# Reading the interface of a minibinder against a DUF4255 protein

The starting design is a 67-residue, three-helix minibinder that rests its first and third helices against a DUF4255 domain-containing protein from Cytophagia. All structures and binding effects described here are computed, and none has been measured.

Target sequence: MIKECLKYVSNELDDFLKRKYNSQESRVQLGAILDQSGSIPEENRNKILLTLVNLEHETVTNTTLSGRTGAGKFSQYYPPLSFNMNVLFSGLFNQYEESLKFISDTIYFFQAKPIFNAQNSPDLDNRVLQLTLEVLKMNSNETYNLWSSMGAKYVPSIVFKVRMLTFQADQVMEIISLINTQGVEARPA

Starting binder sequence: SNLEDAIFMMARVIINFAAGNAKNFFKAVDKFKKHVKKYFGDKPKNKDIKLMLKVSRKLTKAMKASQ

Structure prediction before any mutation:
């Protein structure tokens, strides 16, 4: 689920870069910055690298879900689970200016498409209700702590908070049972 | 598992119903029905599959009535 979502996000950015530069070259990679030896793996070089750097769990309020997903009345009974992923996008290009360019493209792309859902992203994993991406504001101390914890030297980078909204299978079956016993309203929201 | 896949396909049916997106709703229902027929047959015995099929029919009727 987490891997599939991060790979989906990676592919969406990569497809955007391919279109923008009229190229079939892959420029996006998912992985850790350093391998076990403390070296940058060759597959990470000359890429925008996505790295999961934090994972948190929260329960979404019915008001937040209703405004973002269109799940509406059903979320009031069984709120979905949210996994908040801090994803570091790192520019590992040989030329510093290319890293700045592709990081800027990354920011532009996700500001233009901050929400991935069943309507605009039909190939998204069925377990995923919605993905949202927003730039995570980080001060100097937080940025230092992040790079220090990875044991890597700073490169041009940005962190997005990626919220993955999911239901559990049991929650879905409970919602289905509720629809069966209480019926449905025929009016779309 | 094939049961869990069916459950999450029904989650997509419900989401598109709640959003009022008829096109994506009917597409999600067709995908769910194909999956159920393929792995559980035309007359499935599993109680959860039977319930999901029943609810999918109720939602389909309600969506058609709202168009």
């Amino acid at each position: 689920m987490i891997k599939e979502c991060l790979k989906y996000v990676s592919n969406e950015l990569d497809d955007f870069l391919k279109r923008k530069y009229n190229s079939q070259e892959s420029r996006v990679q998912l992985g850790a910055i350093l391998d076990q030896s403390g070296s940058i793996p060759e597959e990470n070089r000359n890429k925008i690298l996505l790295t999961l750097v934090n994972l948190e769990h929260e329960t979404v309020t019915n008001t937040t879900l209703s405004g973002r997903t269109g799940a509406g009345k059903f979320s009031q009974y069984y709120p979905p689970l949210s996994f908040n992923m801090n994803v570091l996008f790192s520019g590992l290009f040989n030329q510093y200016e290319e890293s700045l360019k592709f990081i800027s493209d990354t920011i532009y792309f996700f500001q233009a498409k901050p929400i991935f859902n069943a309507q605009n992203s039909p190939d998204l994993d069925n377990r995923v209700l919605q993905l949202t991406l927003e730039v995570l504001k980080m001060n100097s101390n937080e940025t230092y702590n992040l790079w220090s914890s990875m044991g890597a030297k700073y490169v041009p980078s940005i962190v997005f908070k990626v919220r993955m909204l999911t239901f559990q299978a049991d929650q879905v079956m409970e919602i289905i049972s509720l629809i069966n016993t209480q019926g449905v309203e025929a009016r779309p929201a | 598992s094939n049961l869990e896949d069916a459950i999450f396909m029904m989650a997509r049916v419900i989401i598109n119903f709640a959003a009022g997106n008829a096109k994506n709703f009917f597409k999600a229902v067709d995908k769910f029905k194909k999956h159920v027929k393929k792995y559980f047959g035309d007359k499935p015995k599993n109680k959860d599959i039977k319930l999901m099929l029943k609810v999918s029919r109720k939602l389909t009727k309600a969506m058609k009535a709202s168009q």

The binder's Ile7, Met10, Ala11 and Ile14 on helix 1, with Asp48, Leu51, Met52 and Val55 on helix 3, cover a largely nonpolar helical surface that includes target Val172, Met173, Ile176 and Ile179. Binder Phe8 and Arg12 reach a polar loop around target Asn126, while binder Lys58 hydrogen-bonds to target Asn180.

Each candidate is built on the incumbent, the best design so far, and compared with it.

## Leu51 to Trp and Val55 to Ile

Should the binder carry Leu51 to Trp and Val55 to Ile, its predicted affinity falls sharply. Both original helix 3 residues lie against target Ile176 and Asn180. The candidate cannot be placed reliably on the target, so crowding by the larger side chains is only a guess. The starting design stays.

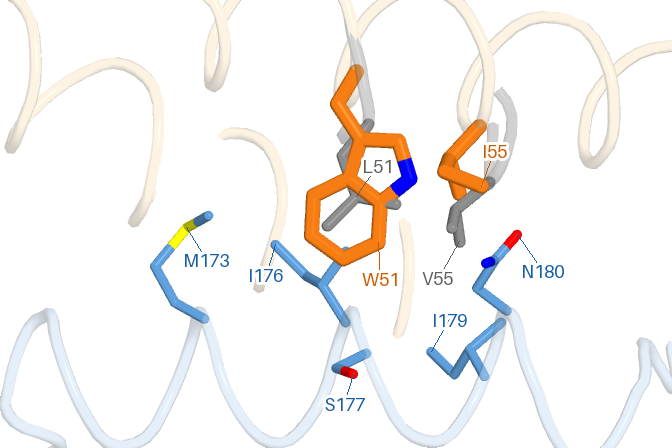
Leu51 to Trp and Val55 to Ile near target Ile176 and Asn180, with old side chains gray, new ones orange and target residues blue. Each close-up shows one of several predicted models, with close polar atoms joined by dashes; a bond that most other predictions lack is treated as absent in the text.

## Asn16 to Tyr and Asp48 to Glu

When Asn16 to Tyr and Asp48 to Glu are introduced, the modelled complex is tighter. On helix 1, Asn16 only grazes target Ala118 and Gln119, whereas tyrosine rests on Ala118 and hydrogen-bonds to its backbone. Binder Asn21 gains a hydrogen bond to Gln119, and position 48 keeps its contact with target Met173. The contacts point toward the tyrosine, but neither change is tested alone. Both carry forward.

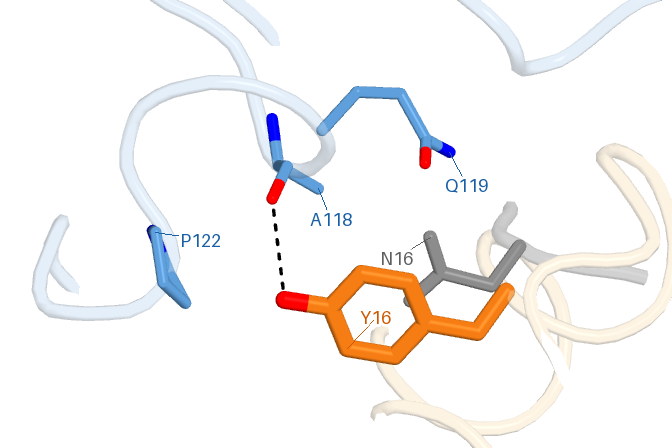
Asn16 to Tyr beside target Ala118, Gln119 and Pro122.

## Asn24 to Tyr and Glu48 to Tyr

Versus the incumbent, the candidate with Asn24 to Tyr and Glu48 to Tyr is predicted to be the stronger binder. On helix 2, Tyr24 settles against target Pro122, which asparagine hardly reaches, and Tyr48 takes over the contact with target Met173. Aromatic rings suit both proline and methionine, so either change could be responsible. Both are kept.

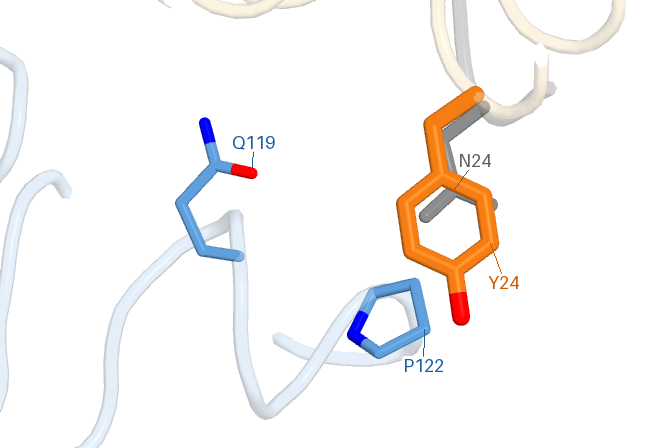
Asn24 to Tyr beside target Gln119 and Pro122.

## Ile7 to Phe and Phe17 to Ile

With Ile7 to Phe and Phe17 to Ile in helix 1, computed affinity drops steeply. Position 7 trades target Ala169 for Ile176, and position 17 moves from a faint contact with target Val184 to Ala186. Binder Met52 and Ala62 also lose contacts, suggesting that the new shapes disturb how helix 3 sits. The incumbent stands.

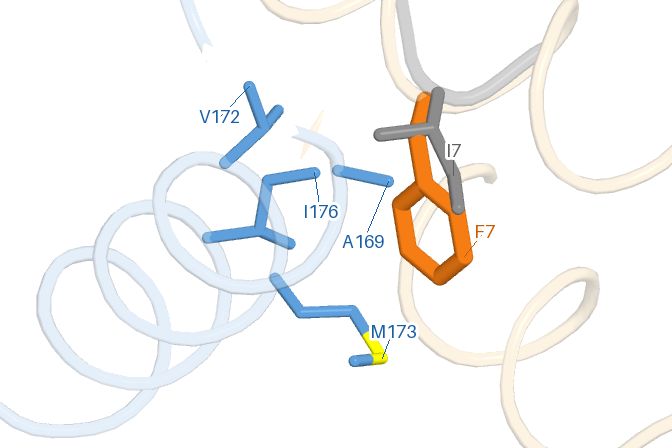
Ile7 to Phe among target Ala169, Val172, Met173 and Ile176.

## Arg12 to Met and Tyr16 to Asn

When Arg12 to Met and Tyr16 to Asn are introduced, the predicted complex is much weaker. Arg12 hydrogen-bonds to target Asn126 and to the backbone of Pro122, Leu124 and Asp125. Methionine's side chain cannot donate such bonds and instead touches target Leu129. Asn16 also gives up the bond to target Ala118, so both changes plausibly contribute. Neither is kept.

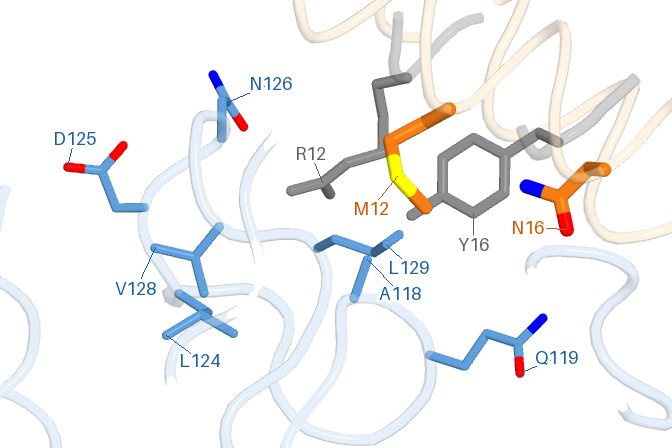
Arg12 to Met and Tyr16 to Asn near target Ala118, Asp125, Asn126 and Leu129.

## Tyr16 to Asn and Ser56 to Ala

Against the incumbent, the candidate with Tyr16 to Asn and Ser56 to Ala is expected to bind far more weakly. Position 16 loses its hydrogen bond to target Ala118, and the bonds from binder Arg12 to target Pro122 and binder Asn21 to target Gln119 disappear. Position 56 on helix 3 makes no lasting target contact either way, so losing the tyrosine is the likelier cause. Both changes are dropped.

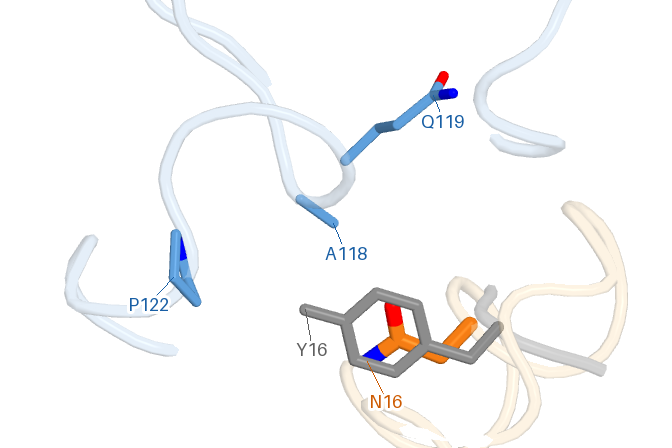
Tyr16 to Asn beside target Ala118, Gln119 and Pro122.

## Tyr16 to Lys

Should the binder carry Tyr16 to Lys, its predicted affinity falls a long way. Lysine merely brushes target Ala118 and Gln119, binder Asn21 loses its hydrogen bond, and binder Tyr24 leaves target Pro122. This change isolates position 16 and suggests that a long, flexible chain cannot replace the ring. Tyr16 stays.

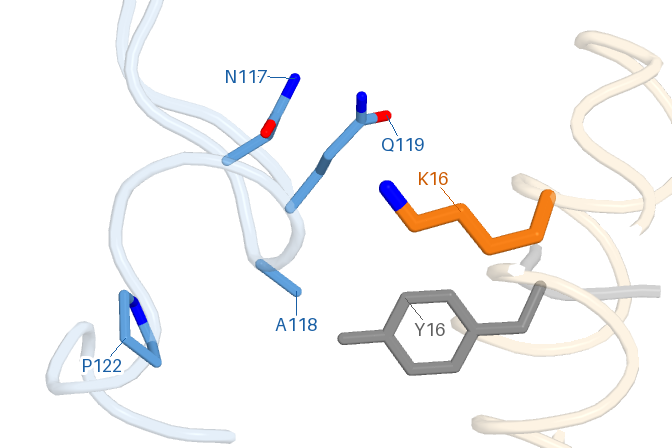
Tyr16 to Lys near target Asn117, Ala118, Gln119 and Pro122.

## Arg12 to Asn and Phe17 to Met

Once Arg12 to Asn and Phe17 to Met are introduced, the modelled complex is far weaker. Asn12 still hydrogen-bonds to target Asn126 but appears too short to reach the loop backbone. Met17 meets target Ala186 in place of Val184, as isoleucine does, and its share of the loss cannot be separated. The incumbent remains.

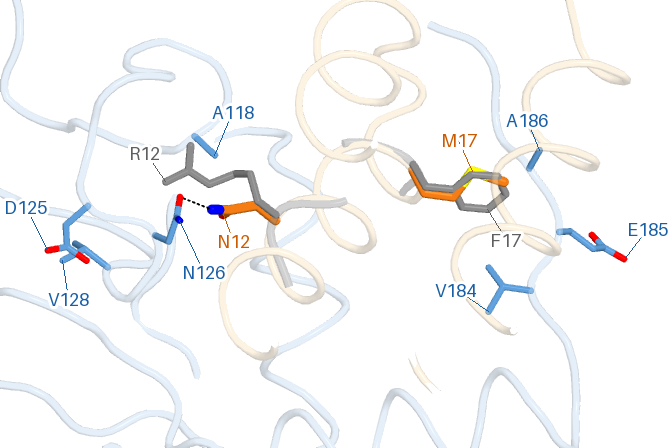
Arg12 to Asn and Phe17 to Met with target Asp125, Asn126, Val184 and Ala186.

## Ala11 to Leu

Versus the incumbent, the Ala11 to Leu candidate is predicted to bind more strongly. Alanine at this helix 1 position touches target Val172, while leucine reaches Phe167 as well. The larger nonpolar side chain probably fills spare room, outweighing the lost contact between binder Met10 and target Ile176. Leu11 carries forward.

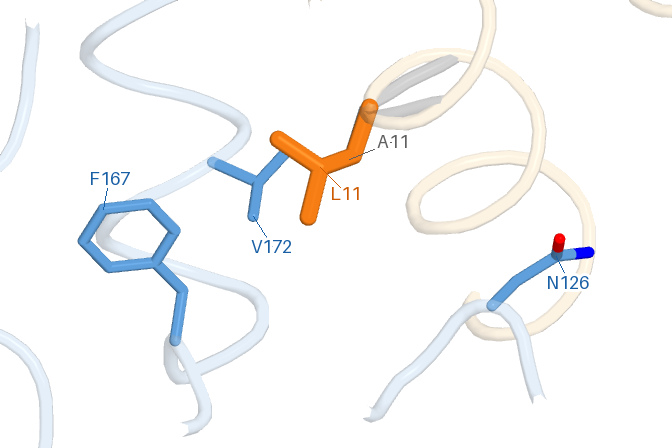
Ala11 to Leu among target Asn126, Phe167 and Val172.

## Ile7 to Ser and Leu11 to Ala

If the binder carries Ile7 to Ser and Leu11 to Ala, its computed affinity falls greatly. Small, polar Ser7 keeps target Met173 but loses Ala169 and Val172, and binder Asp5 loses its salt bridge to target Arg127. Ala11 still touches target Phe167 and Val172 here, though both smaller residues presumably bury less nonpolar surface. Neither change is retained.

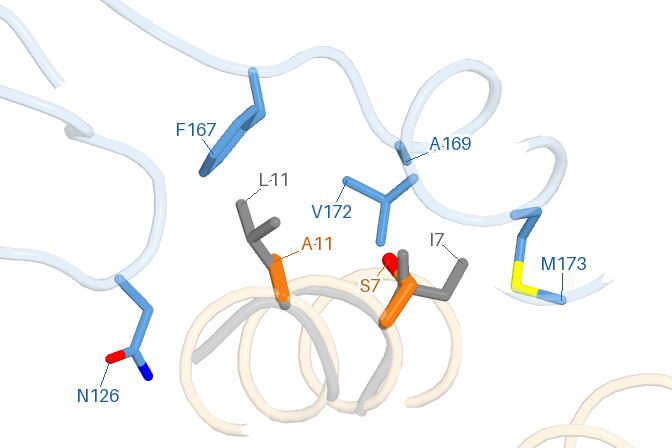
Ile7 to Ser and Leu11 to Ala near target Phe167, Ala169, Val172 and Met173.

## Phe8 to Tyr and Tyr24 to Asn

When Phe8 to Tyr and Tyr24 to Asn are introduced, the predicted complex is about as tight as before. Tyr8 keeps most of phenylalanine's contacts and adds hydrogen bonds to the backbone of target Phe167 and Ala169. Meanwhile, Asn24 scarcely reaches target Pro122, and binder Asp5 loses its salt bridge. Gains and losses may cancel, or both changes may matter little. The incumbent stays.

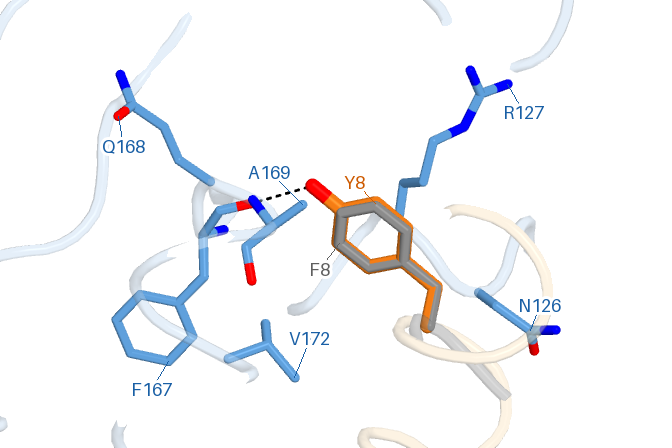
Phe8 to Tyr among target Asn126, Arg127, Phe167 and Ala169.

## Tyr16 to Thr

Compared with the incumbent, the Tyr16 to Thr candidate is expected to be a much weaker binder. Threonine only skims target Ala118 and makes no backbone bond, probably for lack of reach. Binder Arg12 also loses its hydrogen bond to target Asn126, and new contacts from binder Met10, Ile15 and Ala19 do not compensate. Tyr16 is retained.

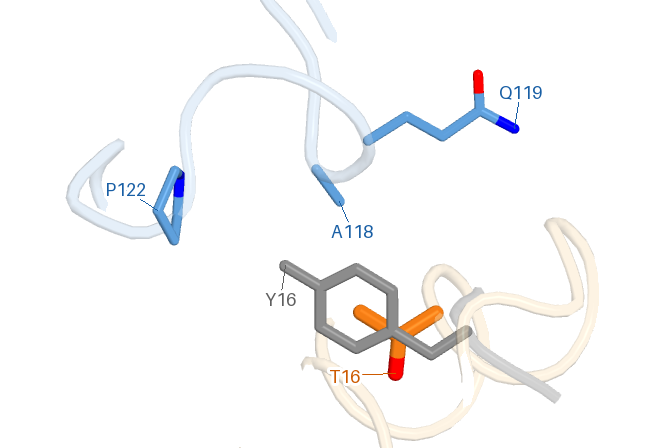
Tyr16 to Thr beside target Ala118, Gln119 and Pro122.

## Tyr24 to Arg and Ala65 to Glu

Should the binder carry Tyr24 to Arg and Ala65 to Glu, its predicted affinity holds roughly steady. Arg24 preserves the contact with target Pro122 and adds a hydrogen bond to the backbone of Gln119, so it seems a fair substitute for the ring. Position 65, near the end of helix 3, has no consistent target contact in either form. The incumbent is unchanged.

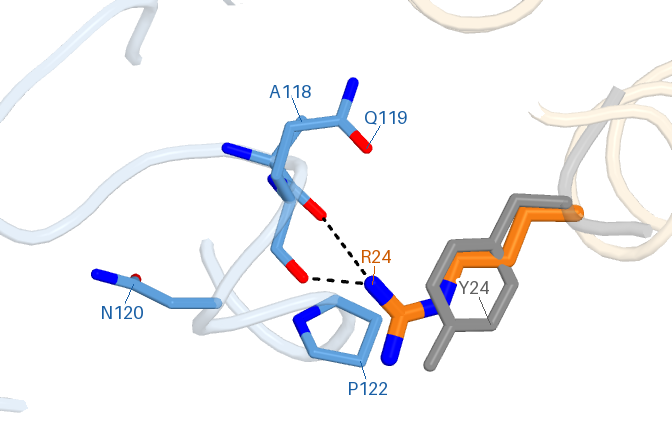
Tyr24 to Arg near target Gln119, Asn120 and Pro122.

## Leu11 to Ala and Tyr16 to Asn

With Leu11 to Ala and Tyr16 to Asn introduced, the modelled complex is much weaker. Ala11 no longer reaches target Phe167, Asn16 loses the bond to target Ala118, and binder Arg12 trades its bonds to target Pro122 and Asn126 for the backbone of Val128. The result fits the single changes at positions 11 and 16. Neither reversal is kept.

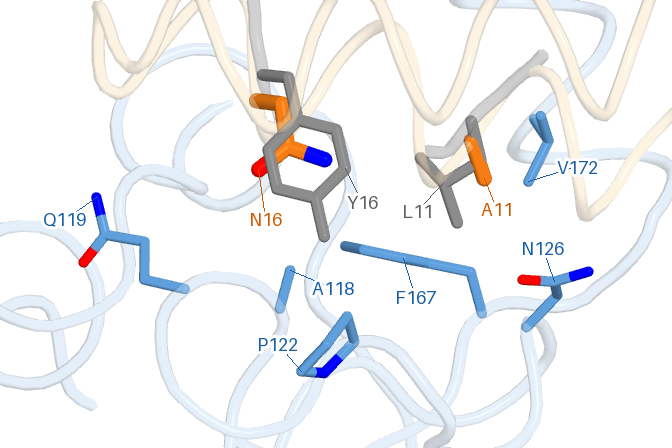
Leu11 to Ala and Tyr16 to Asn with target Ala118, Gln119, Phe167 and Val172.

## Arg12 to Pro

Versus the incumbent, the Arg12 to Pro candidate is predicted to be by far the weaker binder. Proline touches target Asn126 but makes none of arginine's hydrogen bonds to the loop. It may also distort helix 1, so the loss need not reflect those bonds alone. Arg12 stays.

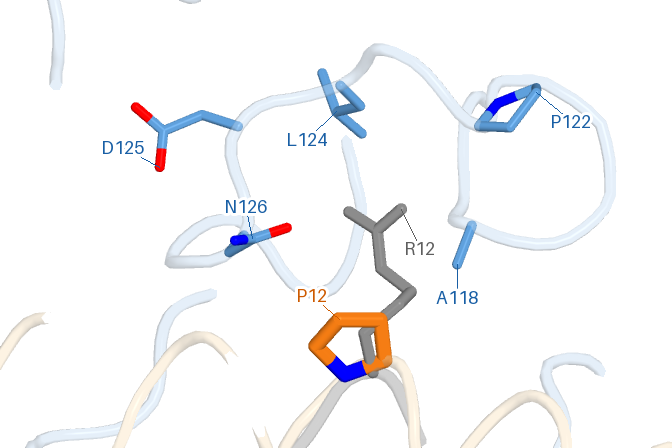
Arg12 to Pro near target Pro122, Leu124, Asp125 and Asn126.

## The final design

The best design overall carries Ala11 to Leu, Asn16 to Tyr, Asn24 to Tyr and Asp48 to Tyr. It is predicted to bind far more strongly than the start, with a confidently modelled interface.

Final binder sequence: SNLEDAIFMMLRVIIYFAAGNAKYFFKAVDKFKKHVKKYFGDKPKNKYIKLMLKVSRKLTKAMKASQ

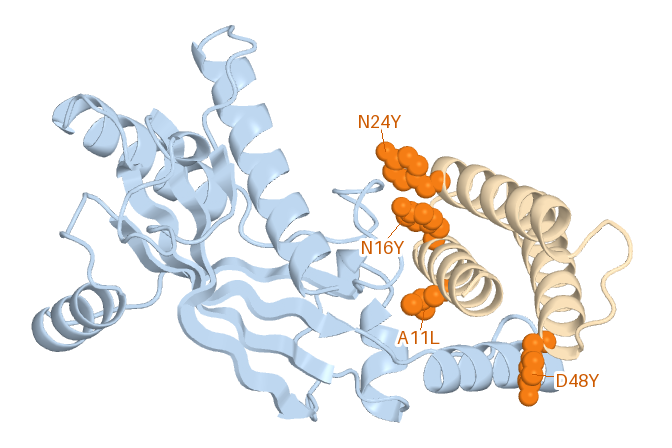
The final complex, with the target pale blue, the binder pale orange and side chains that differ from the start as orange spheres.

## What this target wants from a binder

The predictions favor side chains that reach the backbone of the target's loops. Binder position 16 prefers tyrosine, which both rests on and hydrogen-bonds to target Ala118. Position 12 appears to need arginine's length and hydrogen-bond donors for the stretch from target Pro122 to Asn126.

On the nonpolar surface, they favor leucine over alanine at binder position 11, against target Phe167 and Val172. Binder Ile7, Phe17, Leu51 and Val55 are worth preserving, although that evidence comes from paired changes. Tyr24 and Tyr48 help as a pair, but position 24 seems tolerant, and position 8 appears to accept phenylalanine or tyrosine.

The predictions argue against lysine, threonine or asparagine at binder position 16, and against proline at 12. With less certainty, they also discourage methionine or asparagine at 12, serine or phenylalanine at 7, and extra bulk at 51 and 55 together.